# Redesigning a minibinder against Photosynthetic NDH subunit of lumenal location 1

The starting design is a 68-residue minibinder. Its target is Photosynthetic NDH subunit of lumenal location 1, chloroplastic, from Mesangiospermae, and the chain used here may be one domain of that protein. The poses and the binding calls below are outputs of structure prediction; nobody has measured them.

Target sequence: MKRRWMLVATGALVSGLLHSTSASAEGVPDNYRAFVDYEDGYSYYYPSDWRDFDFLGHDSAFKDRFAALQHVRVCFIPTDKKDIRDLGPMEEAIFDLVKDVYAAPTQVPTIYEMQERTIDGKNYWTFEYELTLPSFSRTAFATIAIGNGRYYTLVVGANERRWTRVRSKLKVVADSFRMLDI

Starting design: MIIEADLTIRGDLPTPFDVDYAFPVAFIEAGIDSDDYRLMGISAERLSGRRWRFSFDIKPVNEPDDDQ

Backbone model:
Amino acid sequence: MKRRWMLVATGALVSGLLHSTSASAEGVPDNYRAFVDYEDGYSYYYPSDWRDFDFLGHDSAFKDRFAALQHVRVCFIPTDKKDIRDLGPMEEAIFDLVKDVYAAPTQVPTIYEMQERTIDGKNYWTFEYELTLPSFSRTAFATIAIGNGRYYTLVVGANERRWTRVRSKLKVVADSFRMLDI
Amino acid sequence: MIIEADLTIRGDLPTPFDVDYAFPVAFIEAGIDSDDYRLMGISAERLSGRRWRFSFDIKPVNEPDDDQ
């Protein structure tokens, strides 16, 4: 059973609601909702018209109603590392992850940009990558972070025909990932 | 409808990235365009050892939305 906080634009039916949930909603950009998992220690924004989805092997996921390859997913594994910088220099670590973990042997990886952000003393690495097959390509943002004894990964992507149109929307999702202390 | 990709994975159990790779492979092998379909479900079944079948339940985007 997943425990989630969802900021709902249509919650006008509950007249007794006070300010705590409303204050959280005021921080969420227009046309996005927040997914908050206090048990597993993370949150992110997703487009408000996306739907909850059981993406095999992920703790949470949301997908576009129509575009099969357009979705956000979060997973985590245990780690004894304390911070994402413990993986080593960012560029080398990200390159090794994409090449050795994300890409299948038949895919050609390309990495377009990488960024570190420090928020409330926590470090987050966000990067844009493309995995290419001869007849198909998929581009995504990933955000990775270490906290709570966990290595978290968020991925949000689309196929190559959609990427230019949706990139800025999906970057909002990737940049919104936050770890919550548990 | 169900489309599939059979893969040999690196570890004992599928990771999220094995699923992420299997998905476009299933569309390629079925000869259909992912932009014409919406995803309804995912499952995985071990065939033998590290050989797995990933199955994707898809529906044409032009069918009525029953999300209500």
């Amino acid at each position: 059973m997943k425990r989630r906080w969802m900021l709902v634009a249509t919650g006008a039916l509950v007249s007794g609601l006070l300010h705590s949930t409303s204050a959280s909603a005021e921080g969420v950009p227009d046309n996005y909702r927040a997914f908050v998992d206090y048990e597993d220690g993370y949150s992110y924004y997703y487009p408000s018209d996306w739907r909850d989805f059981d993406f095999l092997g992920h703790d949470s996921a949301f997908k576009d109603r129509f575009a099969a390859l357009q979705h956000v997913r979060v997973c985590f594994i245990p780690t004894d590392k304390k911070d994402i910088r413990d993986l080593g220099p960012m560029e080398e670590a990200i390159f090794d992850l994409v090449k050795d973990v994300y890409a299948a042997p038949t895919q050609v990886p390309t990495i377009y940009e990488m960024q570190e952000r420090t928020i409330d003393g926590k470090n987050y690495w966000t990067f844009e990558y493309e995995l290419t097959l001869p007849s198909f390509s998929r581009t995504a943002f990933a955000t990775i972070a270490i906290g709570n004894g966990r290595y978290y990964t968020l991925v949000v992507g689309a196929n190559e025909r959609r990427w230019t149109r949706v990139r800025s929307k999906l970057k909002v999702v990737a940049d919104s990932f936050r770890m919550l202390d548990i | 409808m169900i489309i599939e990709a059979d893969l040999t994975i690196r570890g004992d159990l599928p990771t999220p990235f094995d699923v992420d790779y299997a998905f476009p492979v299933a569309f390629i092998e079925a000869g259909i365009d992912s932009d014409d379909y919406r995803l309804m479900g995912i499952s995985a079944e071990r065939l033998s050892g590290r050989r797995w079948r990933f199955s994707f339940d898809i529906k044409p985007v032009n069918e009525p939305d029953d999300d209500q």

In the computed pose, the binder lays its first helix and its second strand against the target. On the helix, F17 packs on the target's Y102 and V155, Y21 on A104, Q107 and L133, F23 on A68 and L69, and P24 on F136. D20 sits among them and forms salt bridges with two target arginines, R73 and R138. On the strand, L39 and I42 pack on the target's F53, and R38 lies on F66. In the loop between helix and strand, the binder's D33 and D35 pair with R161, and D35 also pairs with R162. The site is therefore a mix of greasy patches and positive charge.

Each variant below is compared with the baseline, meaning the best design so far. A substitution joins the baseline only if its variant ranks better.

## Y21->D

Q: Y21 is on the binder's first helix. What happens when this large aromatic residue becomes a small, negatively charged aspartate?

A: The variant ranks worse, so the baseline keeps Y21. The tyrosine packs on the target's A104, Q107 and L133 and hydrogen-bonds to T106. The aspartate keeps only the packing on A104. A likely reason is that it is too small and too polar to replace the ring against L133.

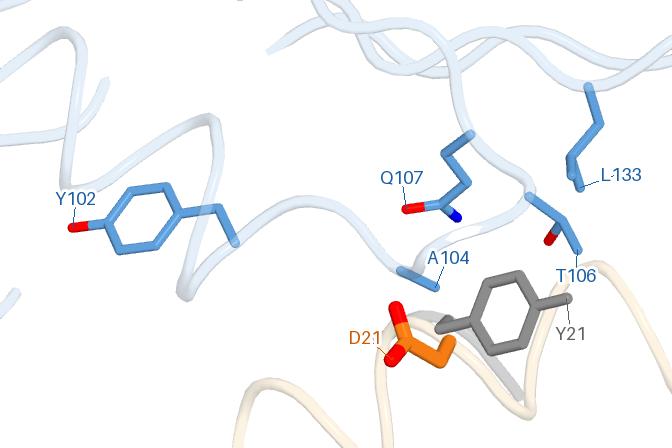
Y21->D near the target's A104, T106, Q107 and L133, with the old side chain in gray, the new one in orange and the target in blue. These views use one predicted model apiece and draw its polar contacts as dashes; the text counts only contacts that most of the models share.

## D20->Q

Q: One position earlier on the helix, D20 becomes glutamine, which is polar but uncharged. Does the charge matter?

A: This variant is predicted to impair binding, and D20 stays. The aspartate has salt bridges with the target's R73 and R138. The glutamine still packs on R73 and hydrogen-bonds to it, but both salt bridges are gone. Losing the negative charge beside two arginines probably costs something. Small shifts elsewhere, such as F17 trading V155 for V101, may contribute too.

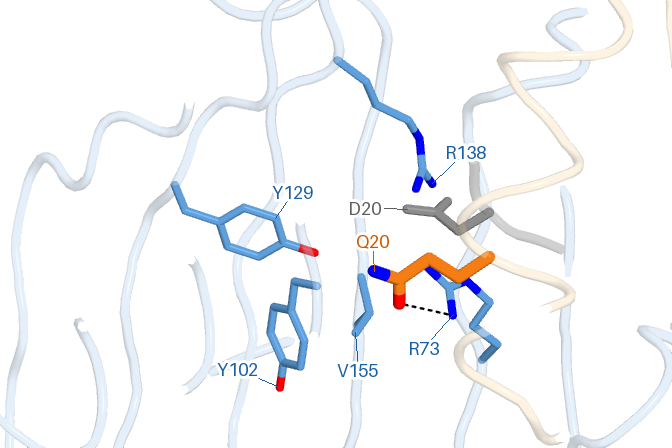
D20->Q beside the target's R73 and R138, with Y102, Y129 and V155 nearby.

## L13->R

Q: L13 lies in the loop before the first helix. What does a long, positively charged arginine do in place of this greasy leucine?

A: It ranks better, and R13 joins the baseline. The contacts do not say why: neither the leucine nor the arginine holds a steady contact with the target. The gain is a prediction without a visible cause at the interface.

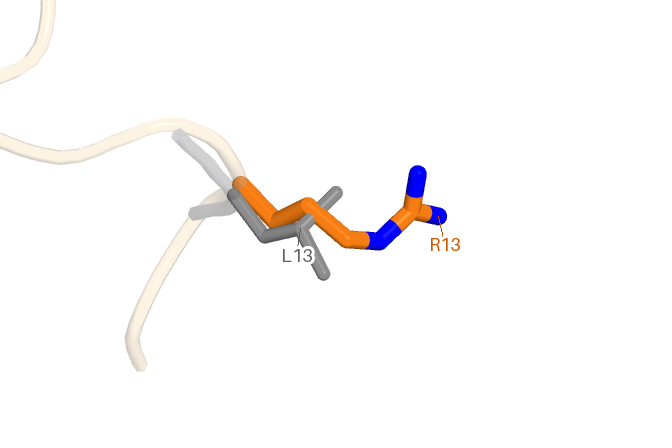
L13->R in the loop before the first helix, where no target residue is close enough to be drawn.

## Y21->D, with R13 in place

Q: The baseline has changed, so how does the same aspartate at position 21 fare now?

A: It is expected to be a much weaker binder, and Y21 stays again. As before, the aspartate keeps A104 but loses the packing on Q107 and L133 and the hydrogen bond to T106. This time it gains a salt bridge with the target's R138, and the variant still ranks far worse. One new charge pair apparently does not make up for the lost ring.

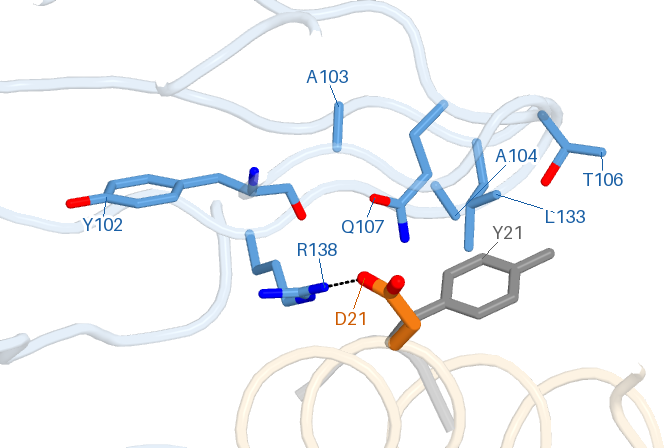
Y21->D on the R13 baseline, with the target's A104, T106, Q107, L133 and R138 among the residues drawn.

## Y21->F

Q: Phenylalanine keeps the ring of Y21 and drops only the hydroxyl group. Is that group needed?

A: The ranking is about the same, so the baseline does not change. F21 packs on A104, Q107 and L133 just as the tyrosine does, while the hydrogen bond to the target's T106 disappears. Set beside the aspartate variants so far, this suggests that the ring matters more here than the hydroxyl.

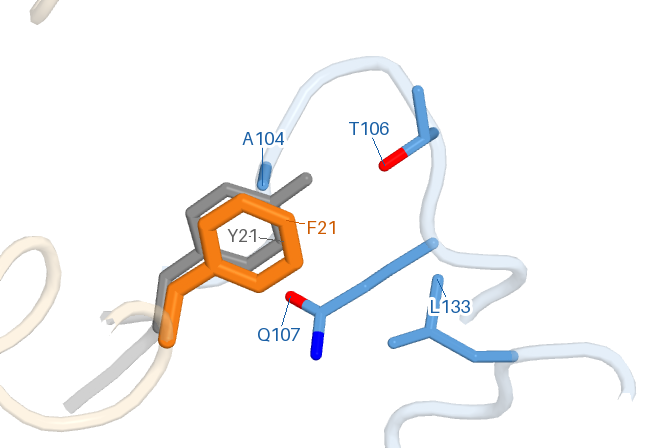
Y21->F against the target's A104, T106, Q107 and L133.

## I28->V

Q: I28 sits further along the first helix. What does trimming it to valine, a slightly smaller greasy residue, do?

A: There is no clear change in the ranking, and I28 is retained. The isoleucine packs on the target's F136, whereas the valine makes only slight contact with S135. The lost packing would suggest a cost, but none is predicted, so this contact may be a minor one.

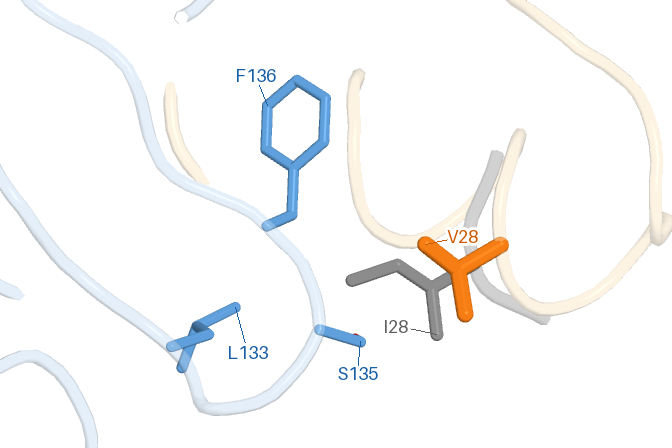
I28->V near the target's L133, S135 and F136.

## M40->F

Q: M40 is on the binder's second strand. Can a bulkier aromatic residue find more to hold there?

A: The variant ranks level with the baseline, which keeps M40. Methionine and phenylalanine both make only marginal contact with the target's F53. With so little contact before or after, the flat result is unsurprising.

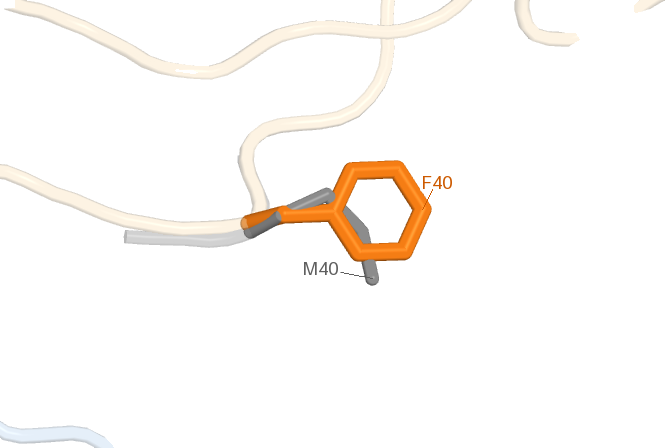
M40->F on the second strand, where no target residue is close enough to be drawn.

## D67->Y

Q: D67 is in the loop at the binder's far end. What if this acidic residue becomes a tyrosine?

A: Predicted binding is about the same, and D67 remains. In this baseline the aspartate has just a light contact with the target's R51, and the tyrosine has no steady contact at all. The end of the chain seems to contribute little in this pose.

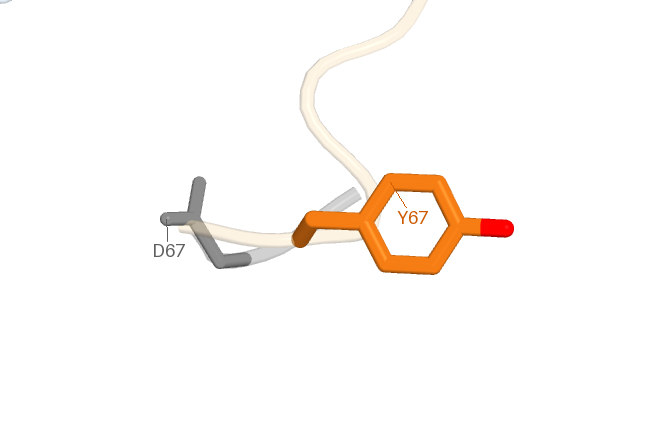
D67->Y in the binder's last loop, with the old binder laid onto the new pose and no target residue close enough to be drawn.

## M40->V

Q: Back on the second strand, how does a smaller, branched residue do at position 40?

A: It makes no real difference, and M40 stays. Valine grazes the target's F53 much as methionine does. Since the larger phenylalanine also left the ranking flat, side-chain size seems to matter little at this position.

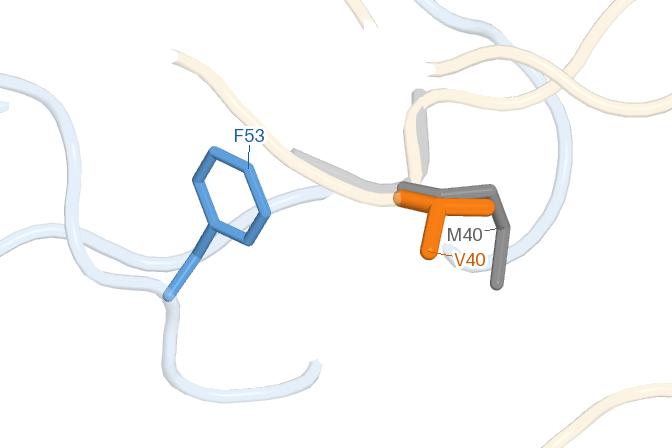
M40->V with the target's F53.

## P24->D

Q: P24 is on the first helix, one turn beyond D20. What does replacing a greasy proline with a negatively charged aspartate do?

A: The substitution is predicted to improve binding, and D24 joins the baseline. The proline packs on the target's F136. The aspartate keeps that contact and adds a salt bridge with R138. D20 also gains packing on R138 and a hydrogen bond to it from its backbone. A few contacts vanish elsewhere, including V19 on F55 and S34 on L69. The likeliest reason for the gain is a negative charge placed beside a target arginine.

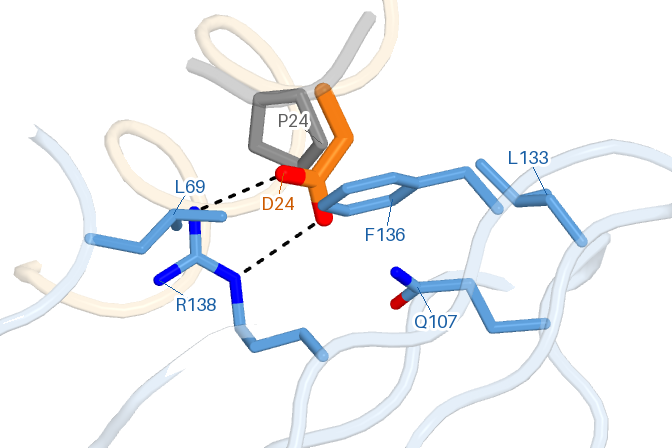
P24->D next to the target's F136 and R138, with L69, Q107 and L133 nearby.

## Y21->D, with R13 and D24 in place

Q: With D24 now in the baseline, what does aspartate at position 21 do?

A: This time the variant ranks about the same, and Y21 is retained. The local losses are familiar: Q107, L133 and the hydrogen bond to T106 all go, leaving A104. Meanwhile, D24 gains packing on the target's L133 and a hydrogen bond to Q107, two residues that Y21 had been touching. That may offset part of the loss, though other contacts shift as well and the contacts do not settle the matter.

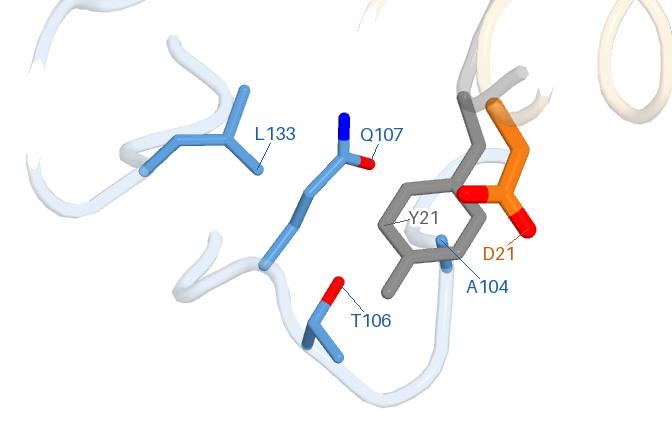
Y21->D on the baseline with R13 and D24, near the target's A104, T106, Q107 and L133.

## Y37->W

Q: Y37 begins the second strand. Does a larger aromatic ring help?

A: The ranking hardly moves, and Y37 stays. Both the tyrosine and the tryptophan only brush the target's F66 and A68. The extra size finds no new contact, which fits the flat result.

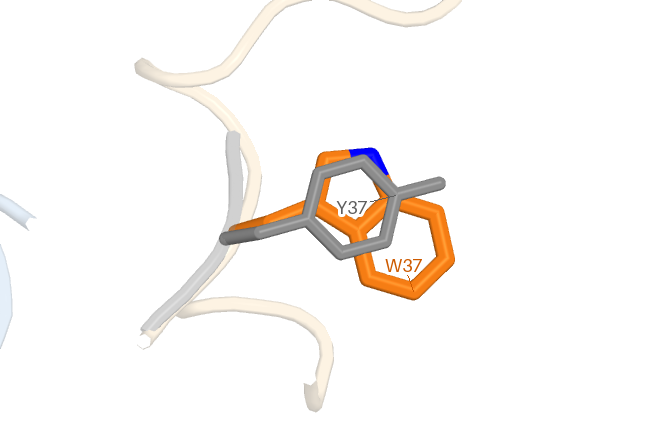
Y37->W on the second strand, where no target residue is close enough to be drawn.

## R38->L

Q: Next to it, R38 is long and positively charged. Can a shorter, greasy leucine stand in?

A: It is expected to bind about as well as the baseline, which keeps R38. The arginine packs on the target's R65 and F66. The leucine holds on to F66 and gives up R65, while L39 loses its packing on A68. Contact with the aromatic F66 may be the useful part, and a greasy side chain can supply it.

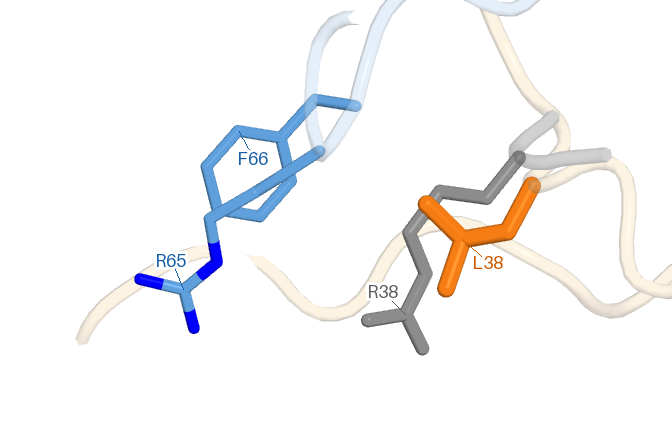
R38->L beside the target's R65 and F66.

## D24->N

Q: Asparagine is nearly the same size as aspartate but has no charge. What happens when it replaces D24?

A: The variant ranks worse, and D24 stays. N24 still packs on the target's F136, but the salt bridge with R138 is gone, along with D20's packing and backbone hydrogen bond on that same arginine. V19 regains F55 and S34 regains L69, without rescuing the ranking. As size barely changes, the negative charge is the probable reason that aspartate suits this spot.

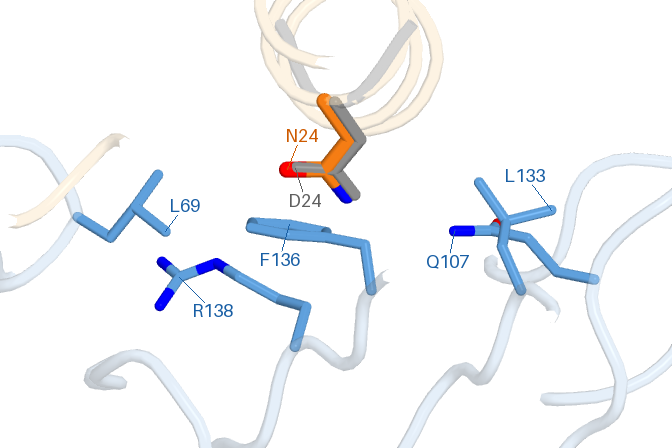
D24->N next to the target's F136 and R138, with L69, Q107 and L133 nearby.

## F17->L

Q: F17 is near the start of the first helix. Will leucine, greasy but without a ring, do the same job?

A: It is expected to be a weaker binder, so F17 remains. The phenylalanine packs on the target's Y102 and V155. The leucine keeps Y102 and picks up V101 but loses V155. Y21's packing on L133 and D35's hydrogen bond to N159 also drop out. The smaller side chain probably fills this patch less well, though those distant losses may share the blame.

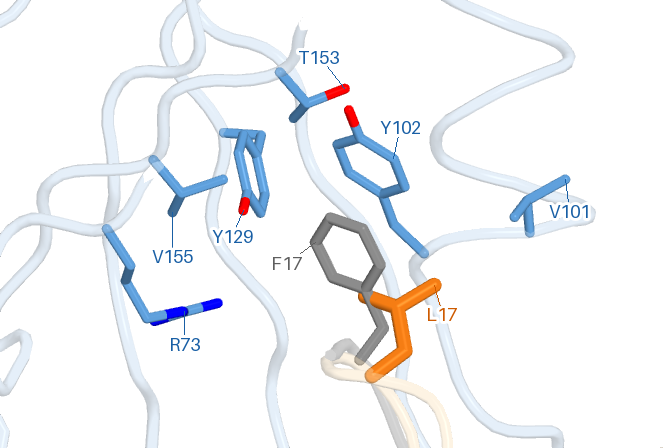
F17->L near the target's V101, Y102 and V155, with R73, Y129 and T153 also drawn.

## F23->V

Q: F23 is another phenylalanine on the same helix. Does it tolerate a cut down to valine?

A: The ranking stays about the same, and F23 is kept. The phenylalanine packs on the target's A68 and L69, and the valine keeps only L69. D20 loses its salt bridge with R138, while F27 picks up packing on A68 and P16 on C75. Those gains may balance the losses, but the contacts cannot prove it.

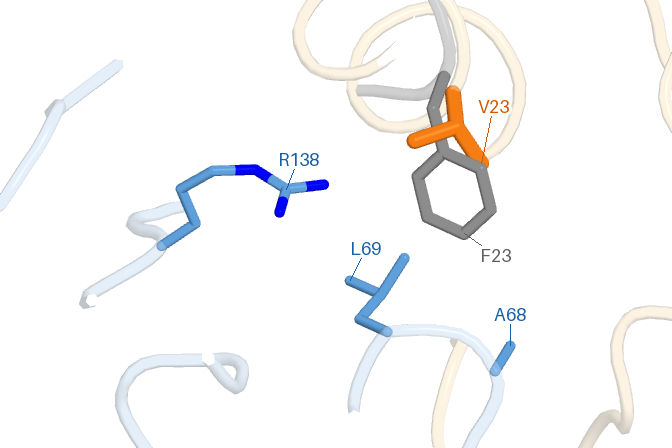
F23->V near the target's A68 and L69, with R138 also drawn.

## The final design

The overall best is the starting design with two substitutions, L13->R and P24->D. It ranks far better than the start, and its predicted interface is confident.

Final design: MIIEADLTIRGDRPTPFDVDYAFDVAFIEAGIDSDDYRLMGISAERLSGRRWRFSFDIKPVNEPDDDQ

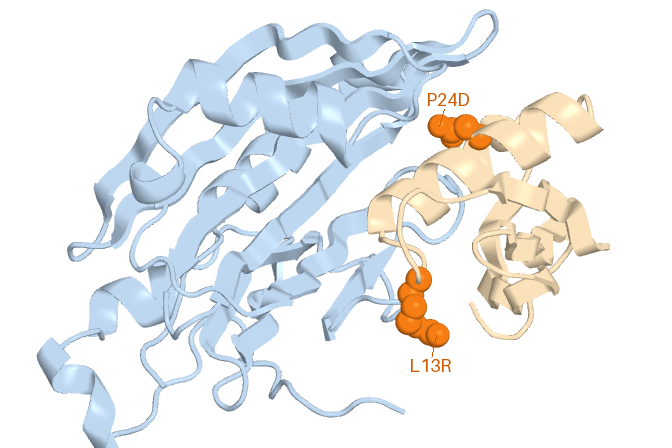
The whole final complex, with the target in pale blue, the binder in pale orange and the changed side chains, R13 and D24, as orange spheres.

## What this target wants from a binder

The predictions favor a first helix that combines greasy and acidic side chains. Position 17 wants a large aromatic residue against the target's Y102 and V155; leucine ranks worse. Position 21 also suits a ring, with or without the hydroxyl, packed on A104, Q107 and L133. Aspartate there ranks worse in two baselines and about level once D24 is present, so the need for the ring depends on its surroundings.

Positions 20 and 24 favor a negative charge facing the target's arginines, R73 and R138 for D20 and R138 for D24. The case is clearest at position 24, where aspartate ranks better than proline and asparagine ranks worse than aspartate. Uncharged polar substitutes are best avoided at both positions. D33 and D35 also pair with target arginines in the final pose, but no variant tests them.

Other positions look forgiving. At 23 and 28 a smaller greasy residue ranks about the same, at 38 leucine can replace arginine, and changes at 37, 40 and 67 alter little. Arginine at 13 is worth keeping on its predicted rank, though its benefit has no explanation in the contacts.